The target was the Vacuolar protein 14 C-terminal Fig4-binding domain-containing protein.

Target sequence: MTAPELLELRKKLKNLDSKENLQLFTTLYKSWCHNPVSTFTLCLLTQSYEHASNLLQIFGMELEITVNFLVQVDKLVQLLESPVFTYLRLQLLEPEKHPFLLKFLYGVLMLLPQSSAFATLRNRLNSVSGFNNNFSGNNLLTNVGKDEKSKRKVEIVKWSELANHFSNIQALHDSSRREGI

Starting minibinder sequence: GLSEKELFKELIKIFKKYNKEIESSDGDYSFFSSEQFEELLENIKSLLSKASDDNSPFKELLELLFYVFYEINHL

In silico complex, binder last:
């Protein structure tokens, strides 16, 4: 699969203007919500970076980090270095245009233990750190939910309802794990 | 082979079925058992075999989704 073919596929997932495209995204999202890392990955494939960052914060604040979660994050870090995410790595060369992508990736870095996955992600992020004031929080116009790039998806996709669904599903699985302790 | 619209409808059916099965599951800490995961993968593979051979963008999308979902979940 070439980079132009990957871009067309991502546009189809990102282009949720029609009822059928919205139904596809919503159905996949609700299925993948049972695995939080799969849900993060779906958001990255659709370039829904603000939503991915929000879900990561919800997960980190409300739920226990398991060994299985960390293994799956390691798998995601490997995928980020694969041809699937070449477009994403190119976007990191323009960090001021993609503040929520950086916020998500630094959030993932903070969750990882010292490992080859941590080192891989850290090295990737260090290569762009000189261009990114967003991590410091000094420029609110580029760092916070004022990113107009996601505006068209907000009008069609009900992001708050999807985030609530993610939280409810993950809380159910968390409760099941605690009962098995 | 199946048209893009038919593939879309069948894909929706596959995932709705597994959403229902997962939500009725009790006590499983991974959201797919190995049996449910393998059945899902076989259903997607069967659907892909029914797709036309024209290398449509939707077929490539399904292959991408299968690959990514497998890589995250196969452990």

All structures and binding effects described here were computed, not measured.

If I had to sum up the prediction for the binder mutant p.Phe8Met + p.Leu61Gln in a word, it would be neutral. In helix 1, Met8 kept phenylalanine's contacts with target Glu20 and Leu24 but lost Gln23. In helix 3, Leu61 had touched target Leu9 and Leu13, whereas Gln61 lay along Glu5, Leu6, Glu8 and Leu9, hydrogen bonding to the Glu5 and Leu9 backbone. These bonds may have offset the lost hydrophobic contact. The starting design remained the parent, the best design so far.

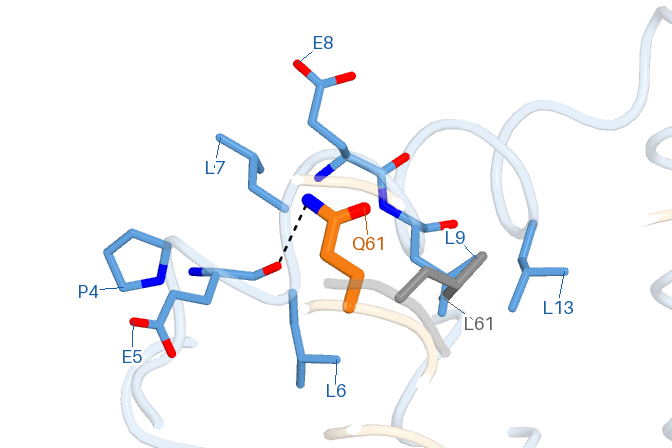
The p.Leu61Gln site, with the old side chain gray, the new one orange, and target residues including Glu5, Leu9 and Leu13 blue. Dashes in these pictures mark polar contacts in a single prediction; some don't hold up in repeat predictions, and the text doesn't count them.

Predicted binding under p.Phe8Arg + p.Phe69His was improved. Arg8 stayed against target Glu20 and Leu24 and exchanged Gln23 for Asn21. In helix 3, Phe69 had rested on target Trp32 and Ser38, while His69 hydrogen bonded to Ser38. A polar ring plausibly suited that hydroxyl, though the two substitutions could not be credited separately. Binder Leu61 also reached target Thr46. This mutant became the parent.

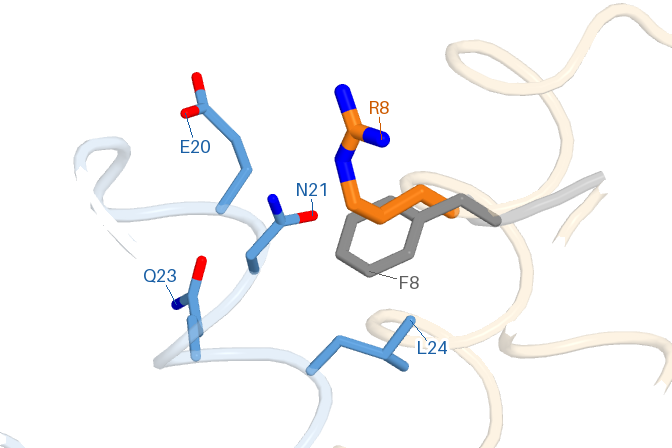
The p.Phe8Arg site beside target Glu20, Asn21, Gln23 and Leu24.

With p.Asp28Gly, predicted binding came out far weaker than for the parent. Neither residue at this loop position had a steady target contact, yet binder Tyr18 lost target Ser31 and binder Asn19 lost its hydrogen bond to the target Thr27 backbone. Glycine may have loosened the loop and disturbed the adjoining helix. Asp28 was kept.

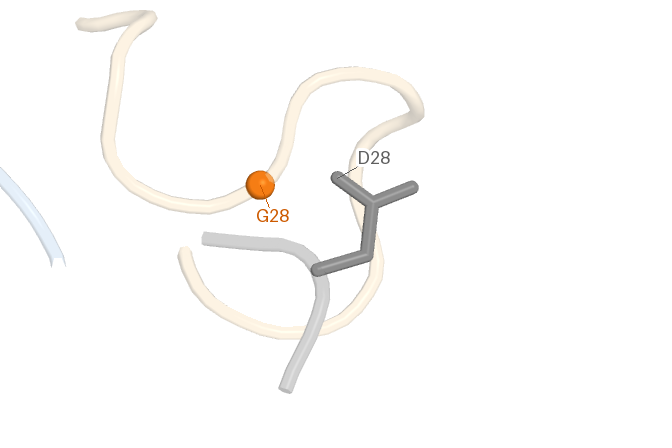
The p.Asp28Gly site, with no target residue close enough to draw.

In a word, the prediction for p.Phe15Leu + p.Glu60Tyr was better. Phe15 in helix 1 had spanned target Leu24, Thr27, Leu28, Ser31 and Trp32, and the smaller leucine kept only Thr27 and Leu28. In helix 3, Glu60 had touched target Met1, while Tyr60 added Glu5, Leu6 and a hydrogen bond to the Thr2 backbone. Replacing an acid with an aromatic ring near Glu5 may have helped, but neither substitution was tested alone. Both were carried forward.

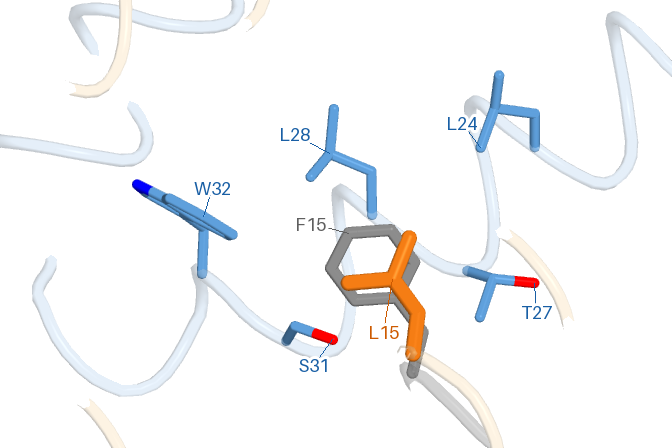
The p.Phe15Leu site with target Leu24, Thr27, Leu28, Ser31 and Trp32.

Modelled binding under p.Leu15Gln + p.Phe31Tyr was severely impaired. Gln15 kept target Thr27 but traded Leu28 for Lys30, suggesting that a polar amide fitted poorly where phenylalanine and leucine had both found hydrophobic contact. In the binder loop, Phe31 had grazed target His34, and Tyr31 had no steady partner. Binder Glu4 also lost its salt bridge to target Lys12. The parent was retained.

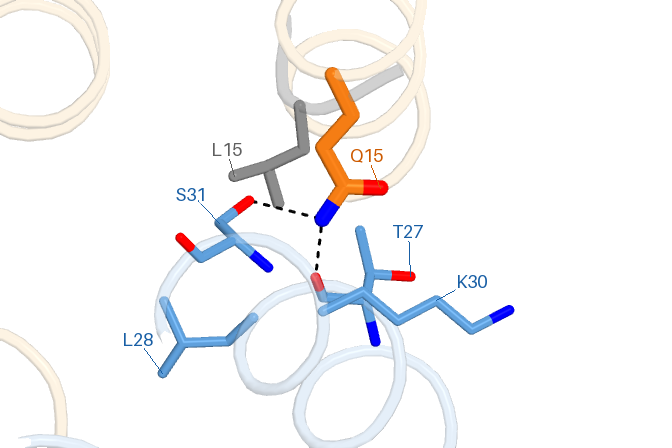
The p.Leu15Gln site near target Thr27, Leu28, Lys30 and Ser31, with the old binder laid onto the new pose.

With p.Pro57Glu + p.Leu61Tyr, expected binding came out weaker than for the parent. Pro57 in helix 3 had sat against target Leu9 and Lys12, but glutamate only brushed Leu9. Leu61, by now nestled among target Leu9, Leu42, Leu45 and Thr46, gave way to a tyrosine that touched only Leu13. The ring was perhaps too bulky for that recess, although either substitution could have caused the loss. Neither was kept.

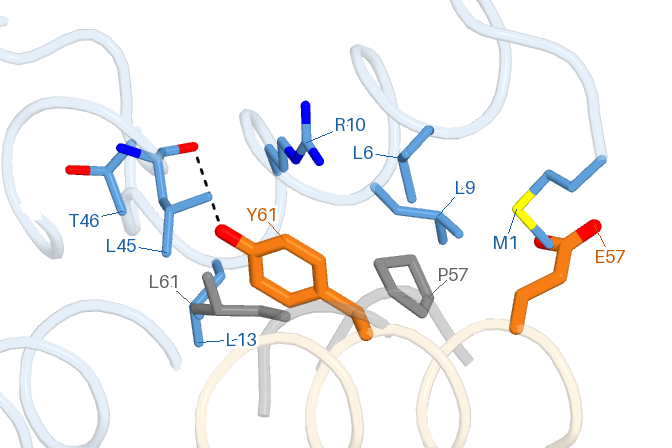
The p.Pro57Glu + p.Leu61Tyr sites, with target residues including Leu9, Leu13, Leu45 and Thr46.

My one-word summary of the prediction for p.Ile12Thr would be neutral. Ile12 in helix 1 had contacted target Gln23 and Leu24, and threonine kept only Gln23. The Leu24 contact seemed dispensable here, perhaps because binder Arg8 and Leu11 also covered that residue. The parent stood.

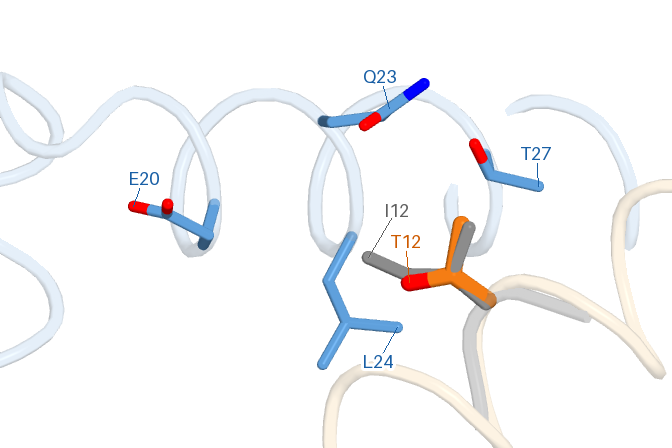
The p.Ile12Thr site with target Glu20, Gln23, Leu24 and Thr27.

Predicted binding under p.Tyr18Ala + p.Leu61Val was greatly impaired. Alanine removed the helix 1 contact between Tyr18 and target Ser31. Val61 still touched target Leu9 but no longer reached Leu42, Leu45 or Thr46. Both substitutions shortened a contacting side chain, probably leaving gaps, and their shares of the loss were unresolved. The mutant was dropped.

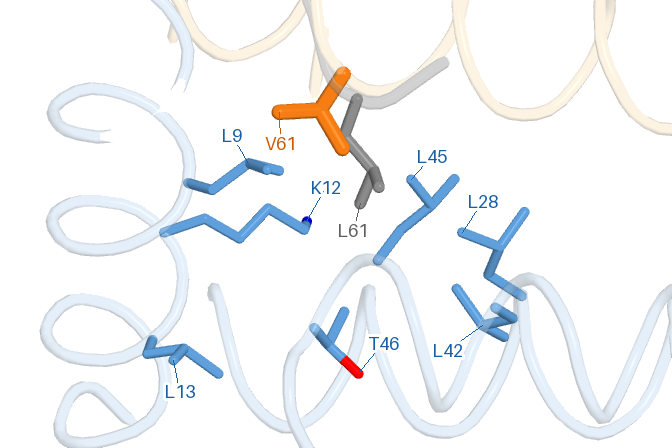
The p.Leu61Val site among target residues including Leu9, Leu42, Leu45 and Thr46.

With p.Pro57Ile, computed binding came out far weaker than for the parent. Proline had contacted target Leu9 and Lys12, but the mutant could not be placed reliably on the target, so its contacts were unknown. Since the glutamate-containing mutant had also fared worse, proline's compact ring or its restraint of the backbone may have mattered. Pro57 stayed.

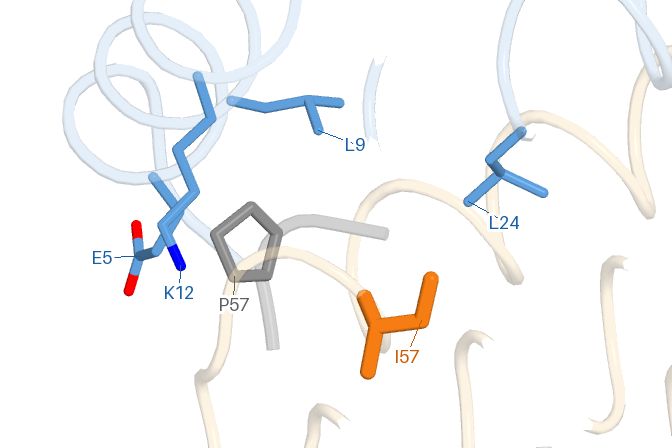
The p.Pro57Ile variant laid onto the parent's pose, near target Glu5, Leu9, Lys12 and Leu24.

Put in a word, the prediction for p.Lys16Gln + p.Glu63Phe was worse. Lys16 in helix 1 had leaned on target Thr27, which the shorter glutamine hardly reached. Glu63 in helix 3 had skimmed target Met1, and phenylalanine found no steady partner, probably leaving its ring exposed. Binder Arg8 also lost target Glu20 and Asn21, and binder Asn19 lost its bond to the target Thr27 backbone. The parent was unchanged.

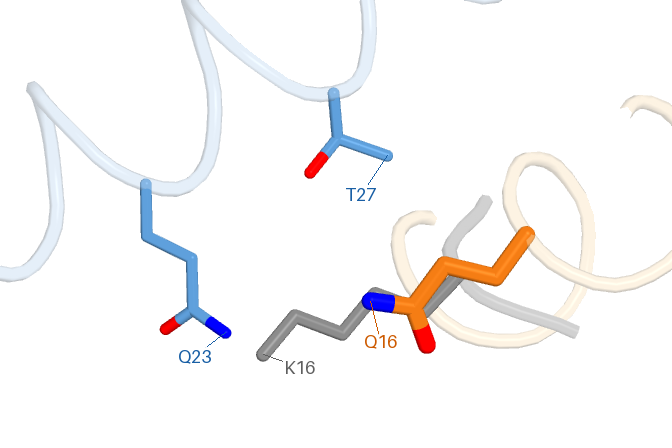
The p.Lys16Gln site beside target Gln23 and Thr27.

Modelled binding under p.Gly27Tyr was improved. Neither glycine nor tyrosine at this loop position touched the target steadily, so direct contact did not explain the gain. Elsewhere, binder Glu23 gained a hydrogen bond to target His165, and binder Phe58 met target Phe25. Replacing a flexible glycine may have steadied the loop. This mutant became the parent.

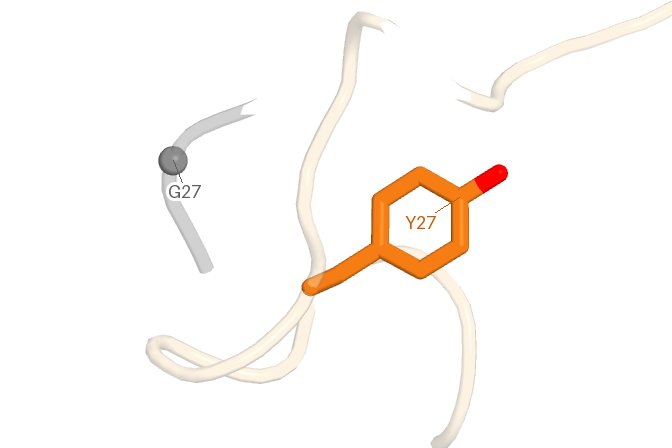
The p.Gly27Tyr site, with the old binder laid onto the new pose and no target residue close enough to draw.

With p.Leu11Val + p.Phe32Thr, predicted binding came out weaker than for the parent. Leu11 in helix 1 had rested on target Leu24, which valine scarcely touched. Phe32 in the loop had lain against target His34 and His173, and threonine held neither, plausibly for lack of a broad ring. Binder Leu61 also lost target Leu42 and Leu45. Either substitution could have been responsible, and neither was kept.

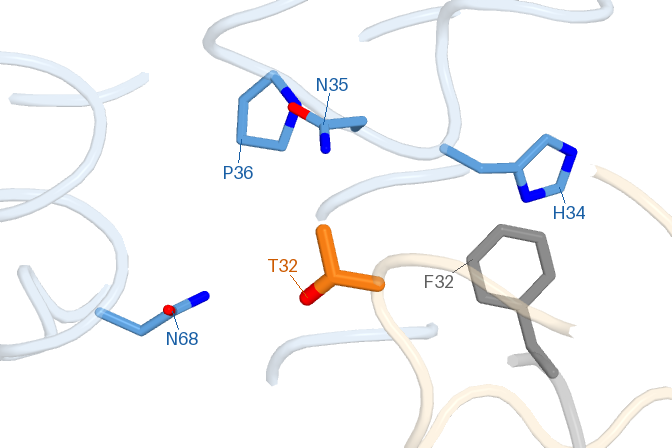
The p.Phe32Thr site near target His34, Asn35, Pro36 and Asn68, with the old binder laid onto the new pose.

If one word had to cover the prediction for p.Asn19Glu + p.Ile22Val, it would be worse. Asn19 in helix 1 had hydrogen bonded to the backbone of target Thr27 and Ser31 and to the Ser31 side chain. Glu19 kept only a contact with target Lys30, presumably because a carboxylate cannot donate hydrogen bonds as an amide does. Val22 preserved isoleucine's contact with target His34, making position 19 the likelier cause. The parent was retained.

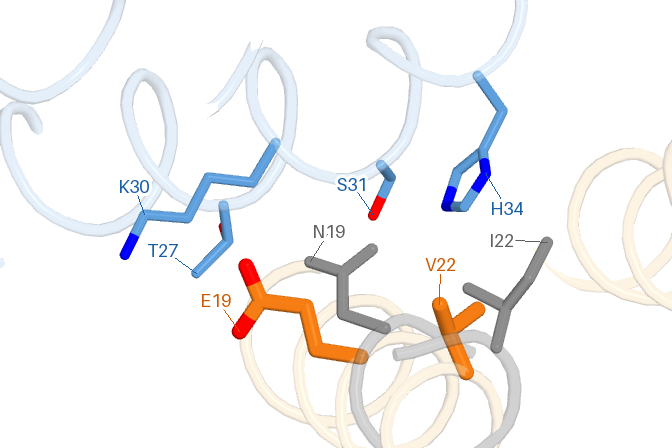
The p.Asn19Glu + p.Ile22Val sites with target Thr27, Lys30, Ser31 and His34.

Expected binding under p.Leu41Ile was preserved. Leu41 in helix 2 had lain against target Trp32, while isoleucine made only glancing contact. The loss seemed tolerable, perhaps because binder Phe37 and Leu65 also touched Trp32 in the parent. Leu41 stayed.

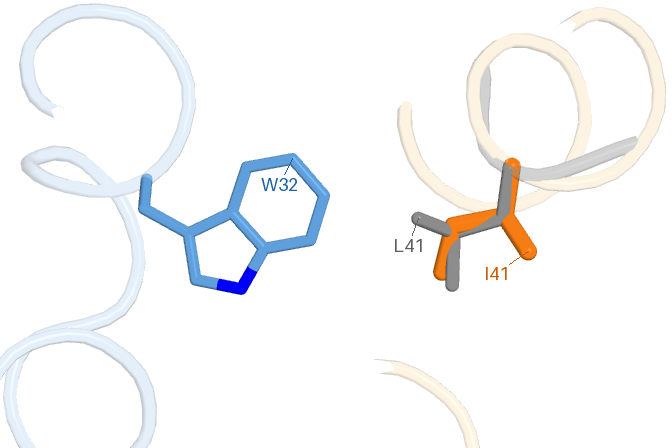
The p.Leu41Ile site beside target Trp32.

With p.Asn19Ser, predicted binding came out far weaker than for the parent. Serine kept a hydrogen bond to target Ser31 but lost asparagine's backbone bonds and its contact with target Lys30. Farther away, binder Glu23 and Ser30 lost their bonds to target His165 and Ser176, respectively. Taken with the glutamate mutant, this suggested that the site needed both asparagine's reach and its donor amide. Asn19 was kept.

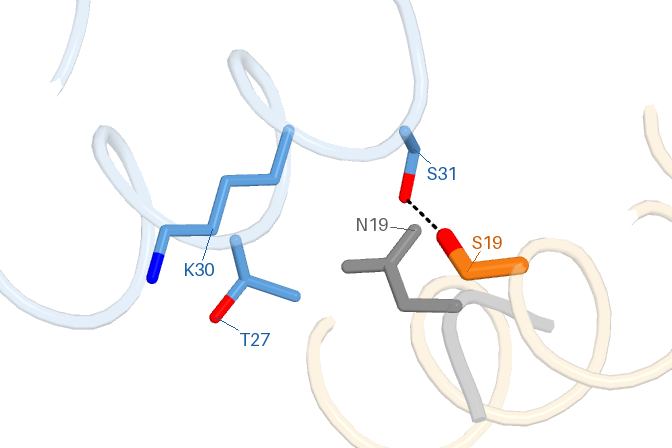
The p.Asn19Ser site with target Thr27, Lys30 and Ser31.

Summed up in a word, the prediction for p.Arg8Ile was neutral. Isoleucine contacted target Glu20 and Leu24 just as arginine had, so a positive charge appeared unnecessary. This hinted that His69 had contributed more than Arg8 to their joint gain, although it was never tested alone. The parent stood.

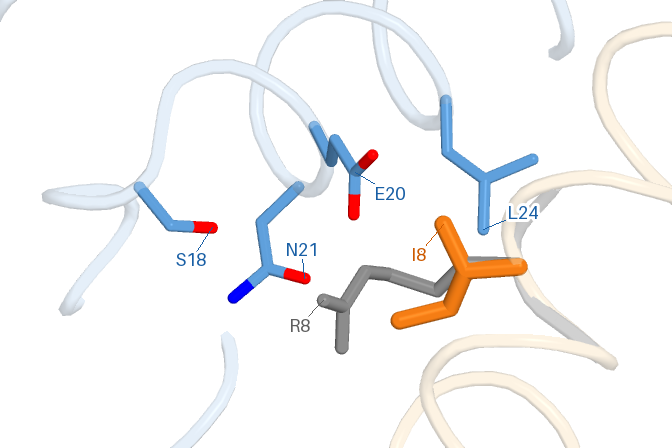
The p.Arg8Ile site with target Ser18, Glu20, Asn21 and Leu24.

The best design overall carried p.Phe8Arg + p.Phe15Leu + p.Gly27Tyr + p.Glu60Tyr + p.Phe69His. It was predicted to bind far better than the starting design, with a confidently modelled interface, although that model no longer showed His69 bonding to target Ser38.

Final sequence: GLSEKELRKELIKILKKYNKEIESSDYDYSFFSSEQFEELLENIKSLLSKASDDNSPFKYLLELLFYVHYEINHL

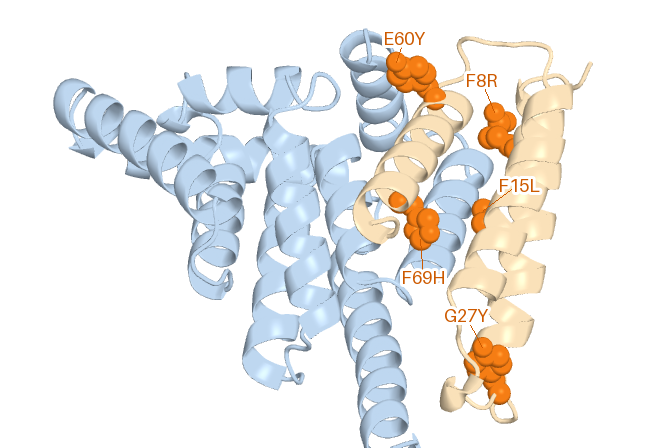
The final complex, with the target pale blue, the binder pale orange and the side chains that differ from the start as orange spheres.

Overall, the predictions favored a broad hydrophobic interface with precisely placed hydrogen bonds. On binder helix 1, they favored Asn19 against target Thr27 and Ser31, and a nonpolar residue such as Leu15 against target Leu28. On helix 3, they favored Pro57 by target Leu9 and Lys12, and Leu61 among target Leu9, Leu42, Leu45 and Thr46, although glutamine at 61 had been tolerated in the starting design. On evidence from paired substitutions only, they also favored Leu11, Tyr18, Phe32, Tyr60 and His69. Binder Phe58, Leu64, Leu65, Val68 and Ile72 supplied further hydrophobic contact but were never varied, while positions 8, 12 and 41 accepted the alternatives tried. The predictions argued against replacing Asn19 or Pro57, against a polar residue at 15, against tyrosine or valine at 61, and against glycine at loop positions 27 and 28, even though neither position touched the target steadily.